Side-chain changes at the interface of a minibinder with DndE

The starting design was a 63-residue minibinder of three helices, modelled with its first helix lying against archaeal DNA sulfur modification protein DndE.

Target sequence: MKWTKLKTDISLIQVKWMLTKLKISEEMSEYLDYLSNKLGLRRNIICRLAVGRSLAEVKSVKDFKPKNSSGFEFNRYTLTGESDSIFKALINQHEGRKLTDDQYFPKFLRNHIERGVVLLYEEYEKINSPVDFLVGLVDFNKY

Starting design: MSEEEEEKRKKLGEFLVQFIILVDIADKDDKEIKEAAEKVKELVDIEERFEYLKEVLKKYFKN

Predicted structure:
Amino acid sequence: MKWTKLKTDISLIQVKWMLTKLKISEEMSEYLDYLSNKLGLRRNIICRLAVGRSLAEVKSVKDFKPKNSSGFEFNRYTLTGESDSIFKALINQHEGRKLTDDQYFPKFLRNHIERGVVLLYEEYEKINSPVDFLVGLVDFNKY
Amino acid sequence: MSEEEEEKRKKLGEFLVQFIILVDIADKDDKEIKEAAEKVKELVDIEERFEYLKEVLKKYFKN
């Protein structure tokens, strides 16, 4: 194998790897760890709940501005699991249009996580009970 | 923003939250839970998915 081809193959792998990475802000990482400890759930599961919580908000996240990208890093399919197509479909439906894959990930997915983590944190602080909080998430109208 | 649009987005959020609770938090070894997760993937209409998930979760959380 020629060195030039090997360098090209490594670069393509690195680009693909970068396209599967999502970083959130330091502040949201702190909230995420707080919730993870309080609820006894892994960070990726909290992120998935956060997307759901953010989708309940009317406003698009297209203009959301994270403070930085210095917090936790997630691999796309570790983050969404076997449900990535469902996340993408619901985010598209929330926007009212089909996003390109590059728009959906990482920008729109990250922005929904960022907004959702704040909302989950604020709501947990009002309830301060893991069980009551999770039950309340099942039906937003009951709370 | 119209009240109808607000309700649509609320339902999207409720669906995803209920789905994540079903597949990631509820007992994954339960045969009924596994079957529910596969059934939800087959439903096309968001309202059908929502109503089905609510019924499964009601049963699950009663225990």

All structures were computed, and the effect of each change was judged from the predicted interface, not measured. At the centre of helix 1, binder Leu16 rested against target Val51, Gly52, Phe87 and Leu90. Further along, binder Ile20 met target Arg48, Leu49 and Phe87, and binder Asp24 formed a salt bridge with that arginine. The start of the helix leaned on target Val58, while helix 3 reached target Val138.

The first design combined M1F, K10L, E14Y and I20L and was a far poorer predicted binder. Binder Met1 had lain against target Val58, binder Lys10 and Glu14 near target Phe140, and binder Ile20 within the main interface. The variant could not be placed reliably, so no new contacts were available to explain the loss.

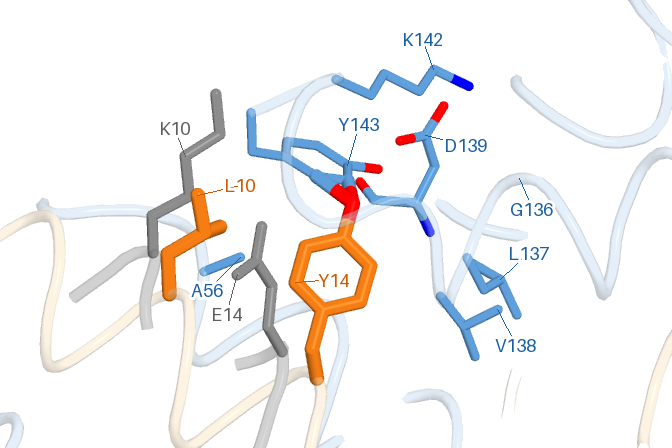
E14Y and K10L near target Ala56, Val138 and Tyr143, with old side chains in gray, new ones in orange and target residues in blue. In every panel, a dashed line is a polar contact in that particular model; a bond that most other predictions lack is treated as absent in the text.

E14R with D24E, also made on the starting design, was computed to be strongly unfavorable and left the binding position uncertain. The first change reversed a charge beside target Phe140, and the second lengthened the acid paired with target Arg48. Either could have disturbed the fit.

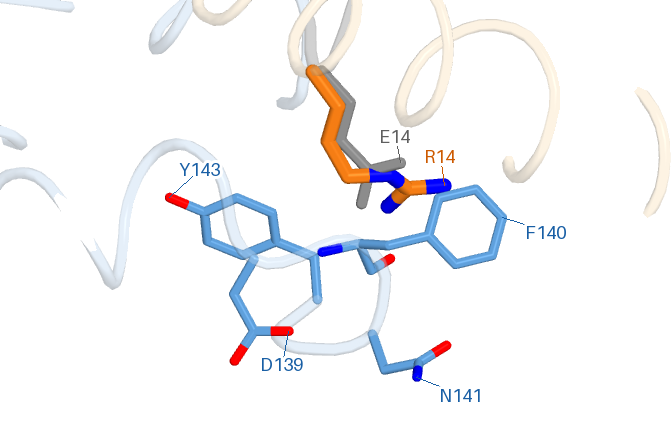
E14R beside target Asp139, Phe140, Asn141 and Tyr143.

With R9Q, A37E and I46L, the modelled interaction got stronger, and this design became the current lead. Binder Gln9 stayed against target Val58 and His94, keeping the arginine's hydrogen bond to the His94 backbone but not that to Val58. Binder Leu46 newly brushed target Gln93, while binder Glu37 made no consistent contact. These small differences did not clearly explain the gain.

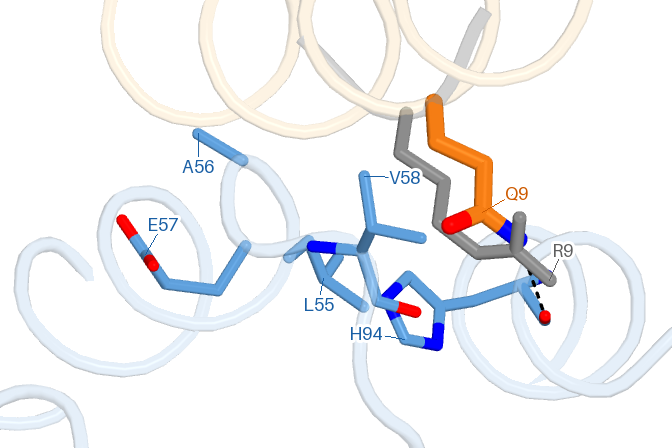
R9Q with target Leu55, Val58 and His94.

The predicted effect of K10T and I25L was strongly negative. Binder Ile25 had touched target Leu41, Ile45, Leu49 and Leu134, whereas leucine retained only Leu41. Binder position 10 was peripheral before and after, which suggested that the altered branching at position 25 fitted this hydrophobic patch less well.

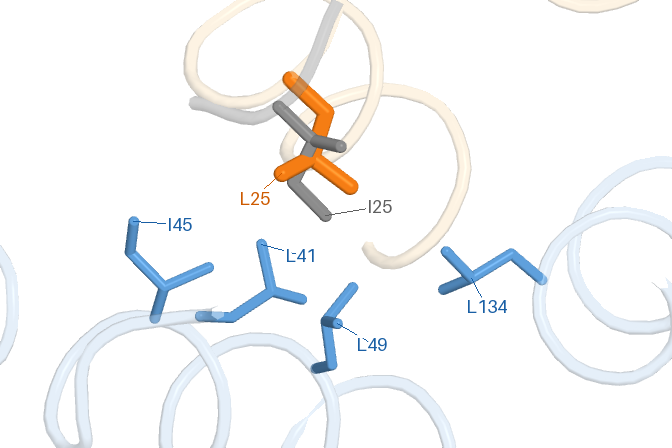
I25L among target Leu41, Ile45, Leu49 and Leu134.

V17T and L57V gave a poorer predicted binder than the current lead. Binder Val17 had contacted target Gly52, Leu137 and Phe140, and threonine kept only Leu137, perhaps because a hydroxyl suited this nonpolar surface less than a methyl group. Binder residue 57 still reached target Val138.

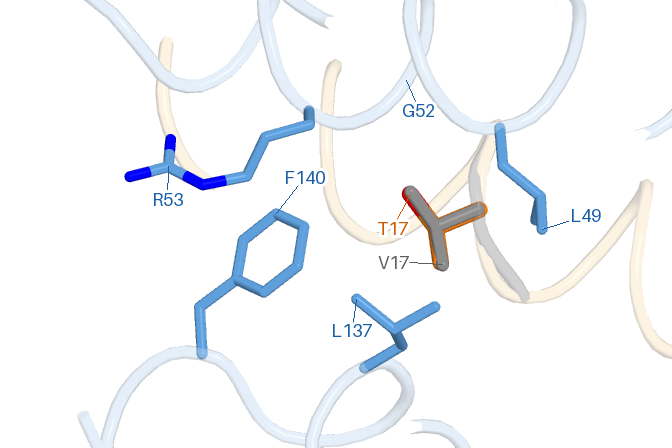
V17T near target Gly52, Leu137 and Phe140.

I20V together with K54N was computed to be strongly favorable, and both were carried forward. The smaller binder Val20 held on to target Arg48 and Leu49 but gave up Phe87. On helix 3, binder Lys54 had only grazed target Val138, whereas asparagine lay against target Phe140. Binder Phe61 also moved from target Val138 to Phe140, and binder Gln18 settled against Val138. Better packing around this target segment may have supplied the gain, although neither change was tested alone.

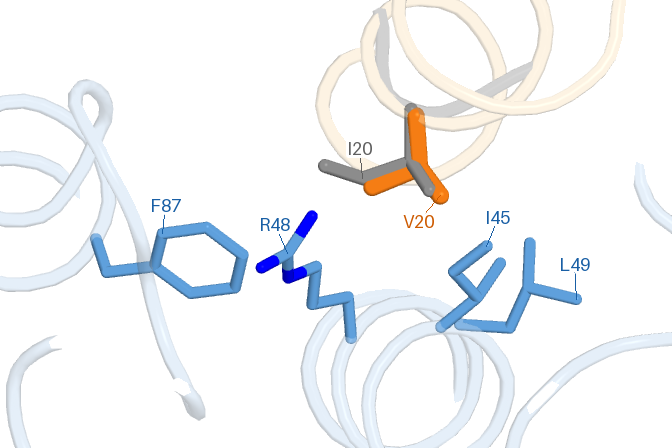
I20V with target Ile45, Arg48, Leu49 and Phe87.

After E6K, D27P and E47D, the modelled interaction became much weaker. Binder residue 6 remained against target Val58, and binder positions 27 and 47 stayed clear of the interface. Binder Ile25 lost target Leu134, possibly because proline constrained the nearby loop, but the contacts explained little of so large a drop.

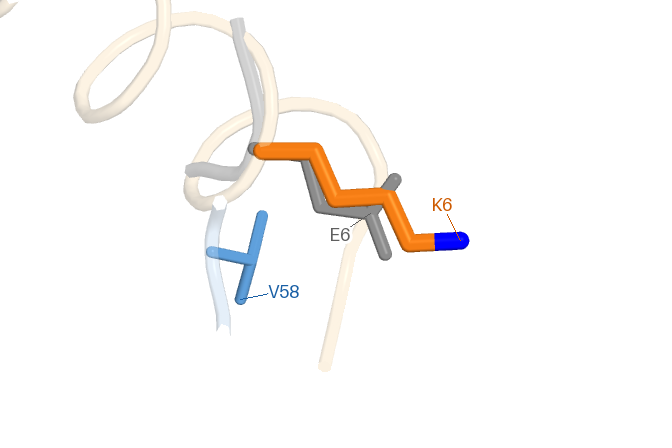
E6K next to target Val58.

L16T, L57K and K58F had a strongly negative predicted effect, with no dependable placement of the binder. Threonine put a shorter, polar side chain into the hydrophobic site around target Phe87 and Leu90. Binder Leu57 and Lys58 had both contacted target Phe140, the lysine also through a hydrogen bond to its backbone that a phenyl ring could not supply.

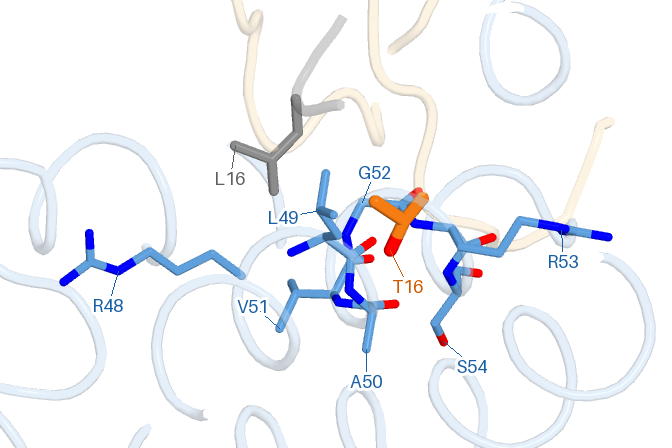
L16T overlaid on the earlier design's pose, near target Leu49, Val51 and Gly52.

The design carrying E6D, L16Q, F50L and N54I was a much poorer predicted binder, and its position was unresolved. Burying an amide in place of binder Leu16 was a plausible cause. However, the binder side chains facing target Val58 and Phe140 changed too, as did binder Phe50 outside the interface.

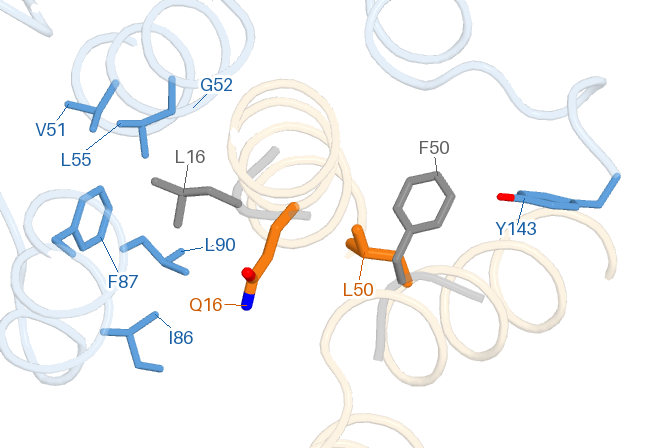
L16Q and F50L overlaid on the earlier design's pose, with target Val51, Ile86, Phe87 and Leu90.

D24N and K41P strengthened the modelled interaction and entered the current lead. Binder Asn24 gave up the salt bridge to target Arg48 and only skimmed target Leu41 and Ile45. Binder Pro41 met target Ser85 and Ala89, where lysine had made no lasting contact. The binder shifted, so that its Glu37 hydrogen-bonded to target Ser83 and, through its own backbone, to Ser85, while its Ile21 reached target Val138. Recruiting helix 2 apparently outweighed losing the salt bridge and some contacts near the binder's N terminus.

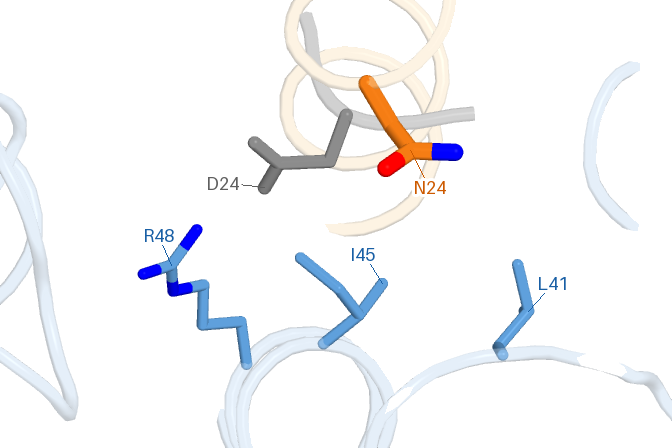
D24N beside target Leu41, Ile45 and Arg48.

L16V, N24T and E37K were computed to be highly unfavorable, and no trustworthy arrangement emerged. Valine kept binder position 16 hydrophobic but may have been too short for the site. Lysine at binder position 37 removed a like-charge pairing with target Glu82, but also the carboxylate that had bonded to target Ser83. Binder Asn24 had been only marginally engaged.

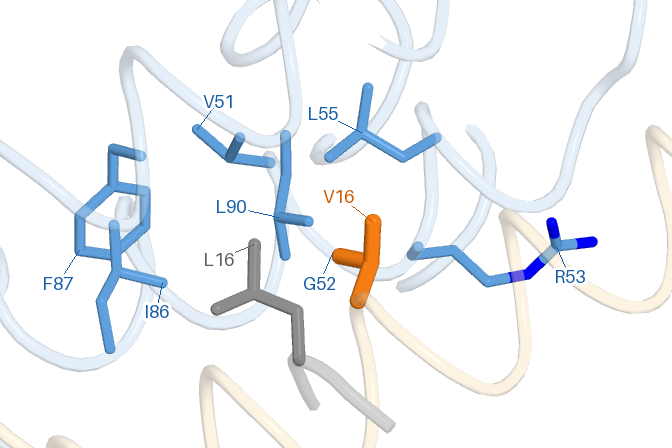
L16V overlaid on the earlier design's pose, among target Val51, Gly52, Phe87 and Leu90.

With K11E, F15R, F19N and L46V, the modelled interaction got far weaker and the binding mode became unclear. Binder Lys11, Phe19 and Leu46 had contacted target Tyr143, Ile86 and Gln93 respectively, and binder Phe15 had just reached target Phe140. Replacing both aromatic rings with polar groups probably removed useful hydrophobic surface.

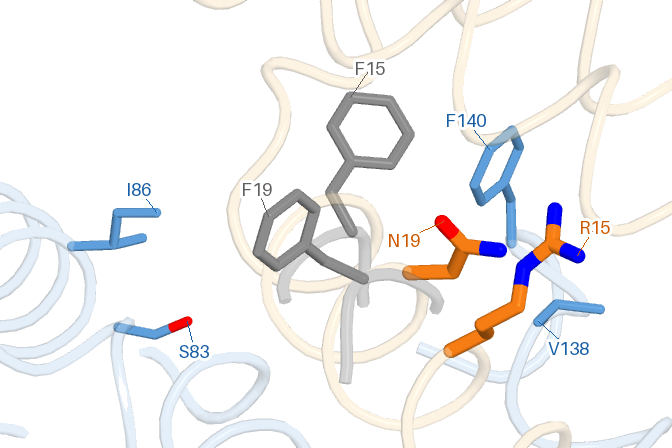
F19N and F15R with target Ser83, Ile86, Val138 and Phe140.

For L12Y, E14L, V20E and K58I, the predicted effect was sharply negative. Binder Glu20 gained a salt bridge with target Arg48 but lost target Leu49. The other new side chains all found partners, including target Gln93, Phe140 and Val138, yet the binder moved and its Ile21 and Glu37 lost their respective links to target Val138 and Ser83. The ion pair may not have repaid the cost of placing a charge in a largely nonpolar site.

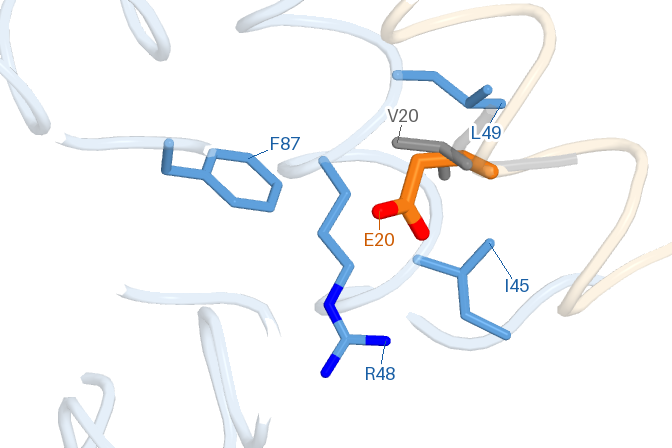
V20E near target Ile45, Arg48, Leu49 and Phe87.

E14K and V17A were computed to be unfavorable. Unlike the loosely engaged glutamate, binder Lys14 hydrogen-bonded to the backbone of target Gly136, Leu137 and Asp139. Binder Ala17, however, scarcely reached target Gly52 and Leu137, where valine had rested, and a shift of the binder broke the hydrogen bonds of its Glu37. These losses seemed to outweigh the new bonds.

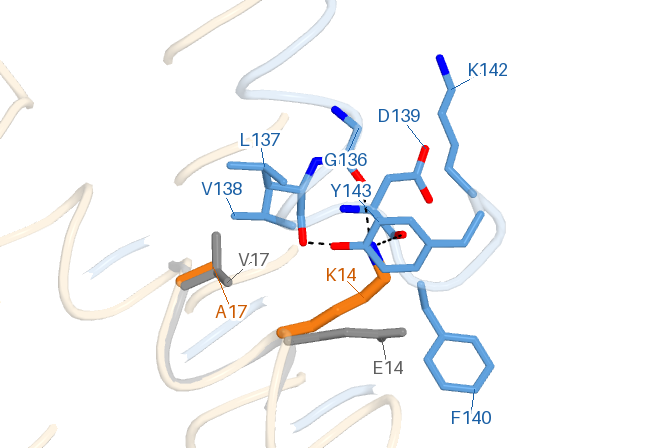
E14K and V17A alongside target Gly136, Leu137, Asp139 and Phe140.

Combining L16T, D45L, L57R and F61L produced a far poorer predicted binder that could not be positioned with any certainty. Threonine again replaced the central binder Leu16, and the binder lost its Phe61 ring, which had lain against target Val138 and Phe140. Binder Asp45 and Leu57 had made only glancing contacts and seemed less likely causes.

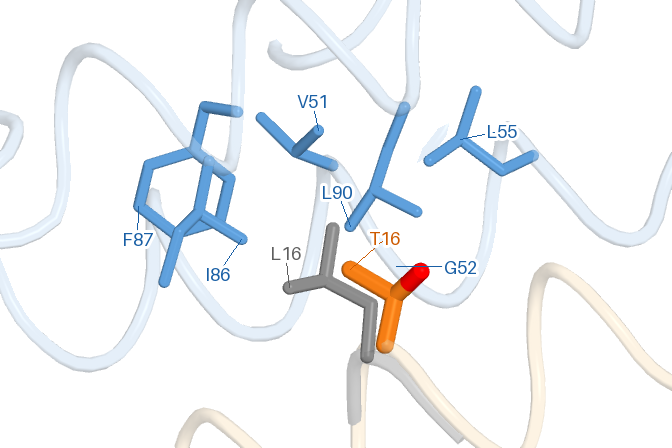
L16T with target Val51, Gly52, Phe87 and Leu90.

The predicted effect of F15Y, D45T, E47D and K62G was positive, and this design became the current lead. Binder Tyr15 lay against target Phe140, which phenylalanine had only brushed. Binder Gly62 came just within reach of target Phe140 and Asn141, binder Thr45 stayed loosely near target Gln93, and binder Asp47 remained out of contact. Binder Gln9 and Gln18 gained hydrogen bonds to the backbone of target Leu55 and Leu137 respectively. Closer aromatic contact may have helped, but no change was isolated.

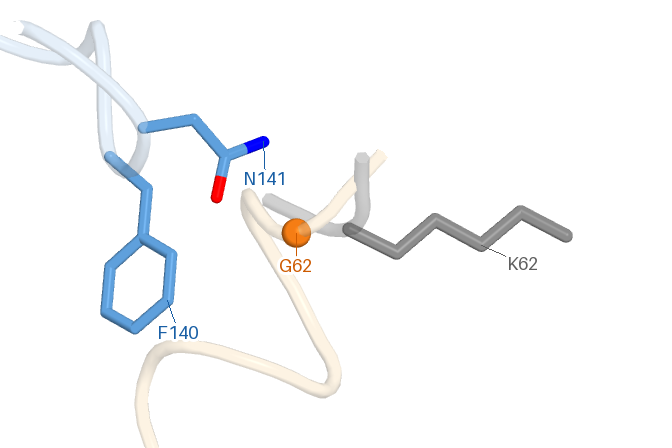
K62G near target Phe140 and Asn141.

K34H and V40Q greatly weakened the modelled interaction, leaving the complex poorly defined. Binder Lys34 had no regular partner on the target, whereas binder Val40 had sat against target Ile86 and Leu90. A longer, polar side chain at that nonpolar contact was the likelier cause.

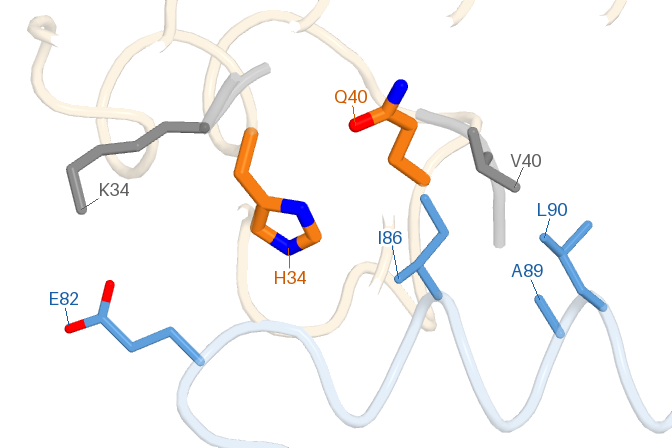
V40Q and K34H overlaid on the earlier design's pose, with target Glu82, Ile86, Ala89 and Leu90.

K10L, L16D, V40A and L46F were computed to be strongly unfavorable and yielded no credible binding geometry. Aspartate would have buried a charge beside target Phe87 and Leu90, while alanine offered less surface to target Ile86 and Leu90. The changes facing target Ala56 and Gln93 could also have contributed.

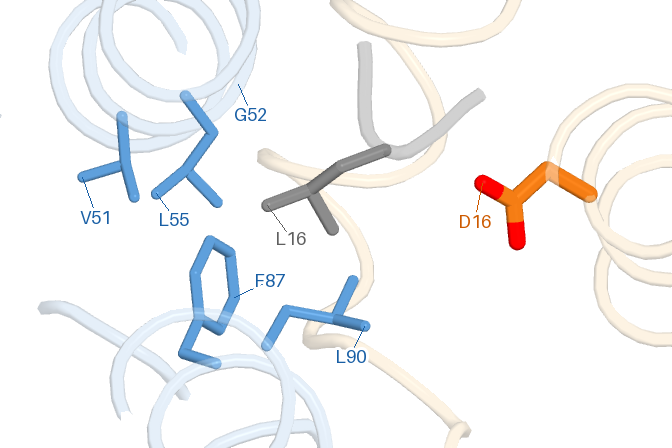
L16D overlaid on the earlier design's pose, among target Val51, Leu55, Phe87 and Leu90.

E14R, L16Q and Q18F made a much poorer predicted binder, again without a reliable placement. Binder Glu14 had been peripheral, but binder Gln18 had bonded to the backbone of target Leu137 and touched target Val138 and Phe140. The design probably suffered from removing an amide that had a partner and adding one to the hydrophobic centre.

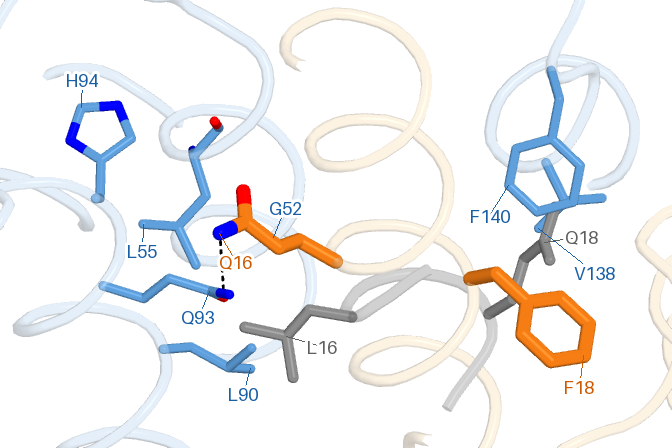
L16Q and Q18F with target Gly52, Leu90, Val138 and Phe140.

The best design overall carried R9Q, F15Y, I20V, D24N, A37E, K41P, D45T, I46L, E47D, K54N and K62G. It was a far better predicted binder than the start, with a confidently modelled interface.

Final design: MSEEEEEKQKKLGEYLVQFVILVNIADKDDKEIKEAEEKVPELVTLDERFEYLNEVLKKYFGN

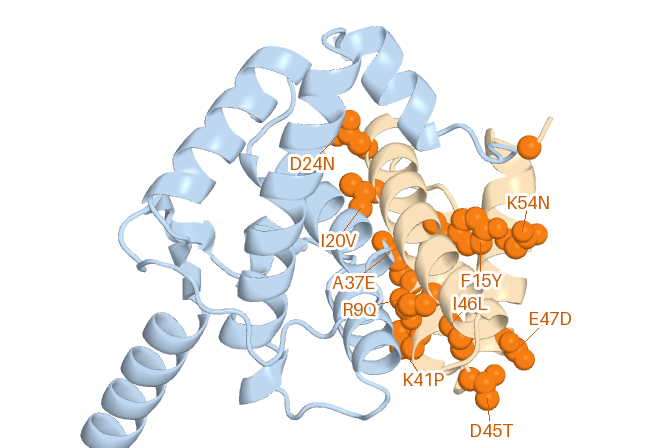
The whole final complex, with the target in pale blue, the binder in pale orange and side chains that differ from the start as orange spheres.

The predictions favored a hydrophobic centre on binder helix 1: Leu16 against target Val51, Gly52, Phe87 and Leu90, with binder Val17, Val20 and Ile21 around target Leu49 and binder Phe19 on target Ile86. Every design that replaced Leu16 fared far worse, although each carried other changes. On helix 2, they favored the compact, nonpolar binder Val40 and Pro41 against the target helix spanning Ser85 to Leu90, and a hydrogen-bonding binder Glu37 at target Ser83. The target stretch from Leu137 to Phe140 was best served by the binder's aromatic Tyr15 and Phe61, its Gln18 amide and the aliphatic chains of its Leu57 and Lys58. The predictions argued against shorter or polar residues at binder positions 16, 17 and 40, a charge at position 20, and trading nonpolar fit for an extra salt bridge or hydrogen bond.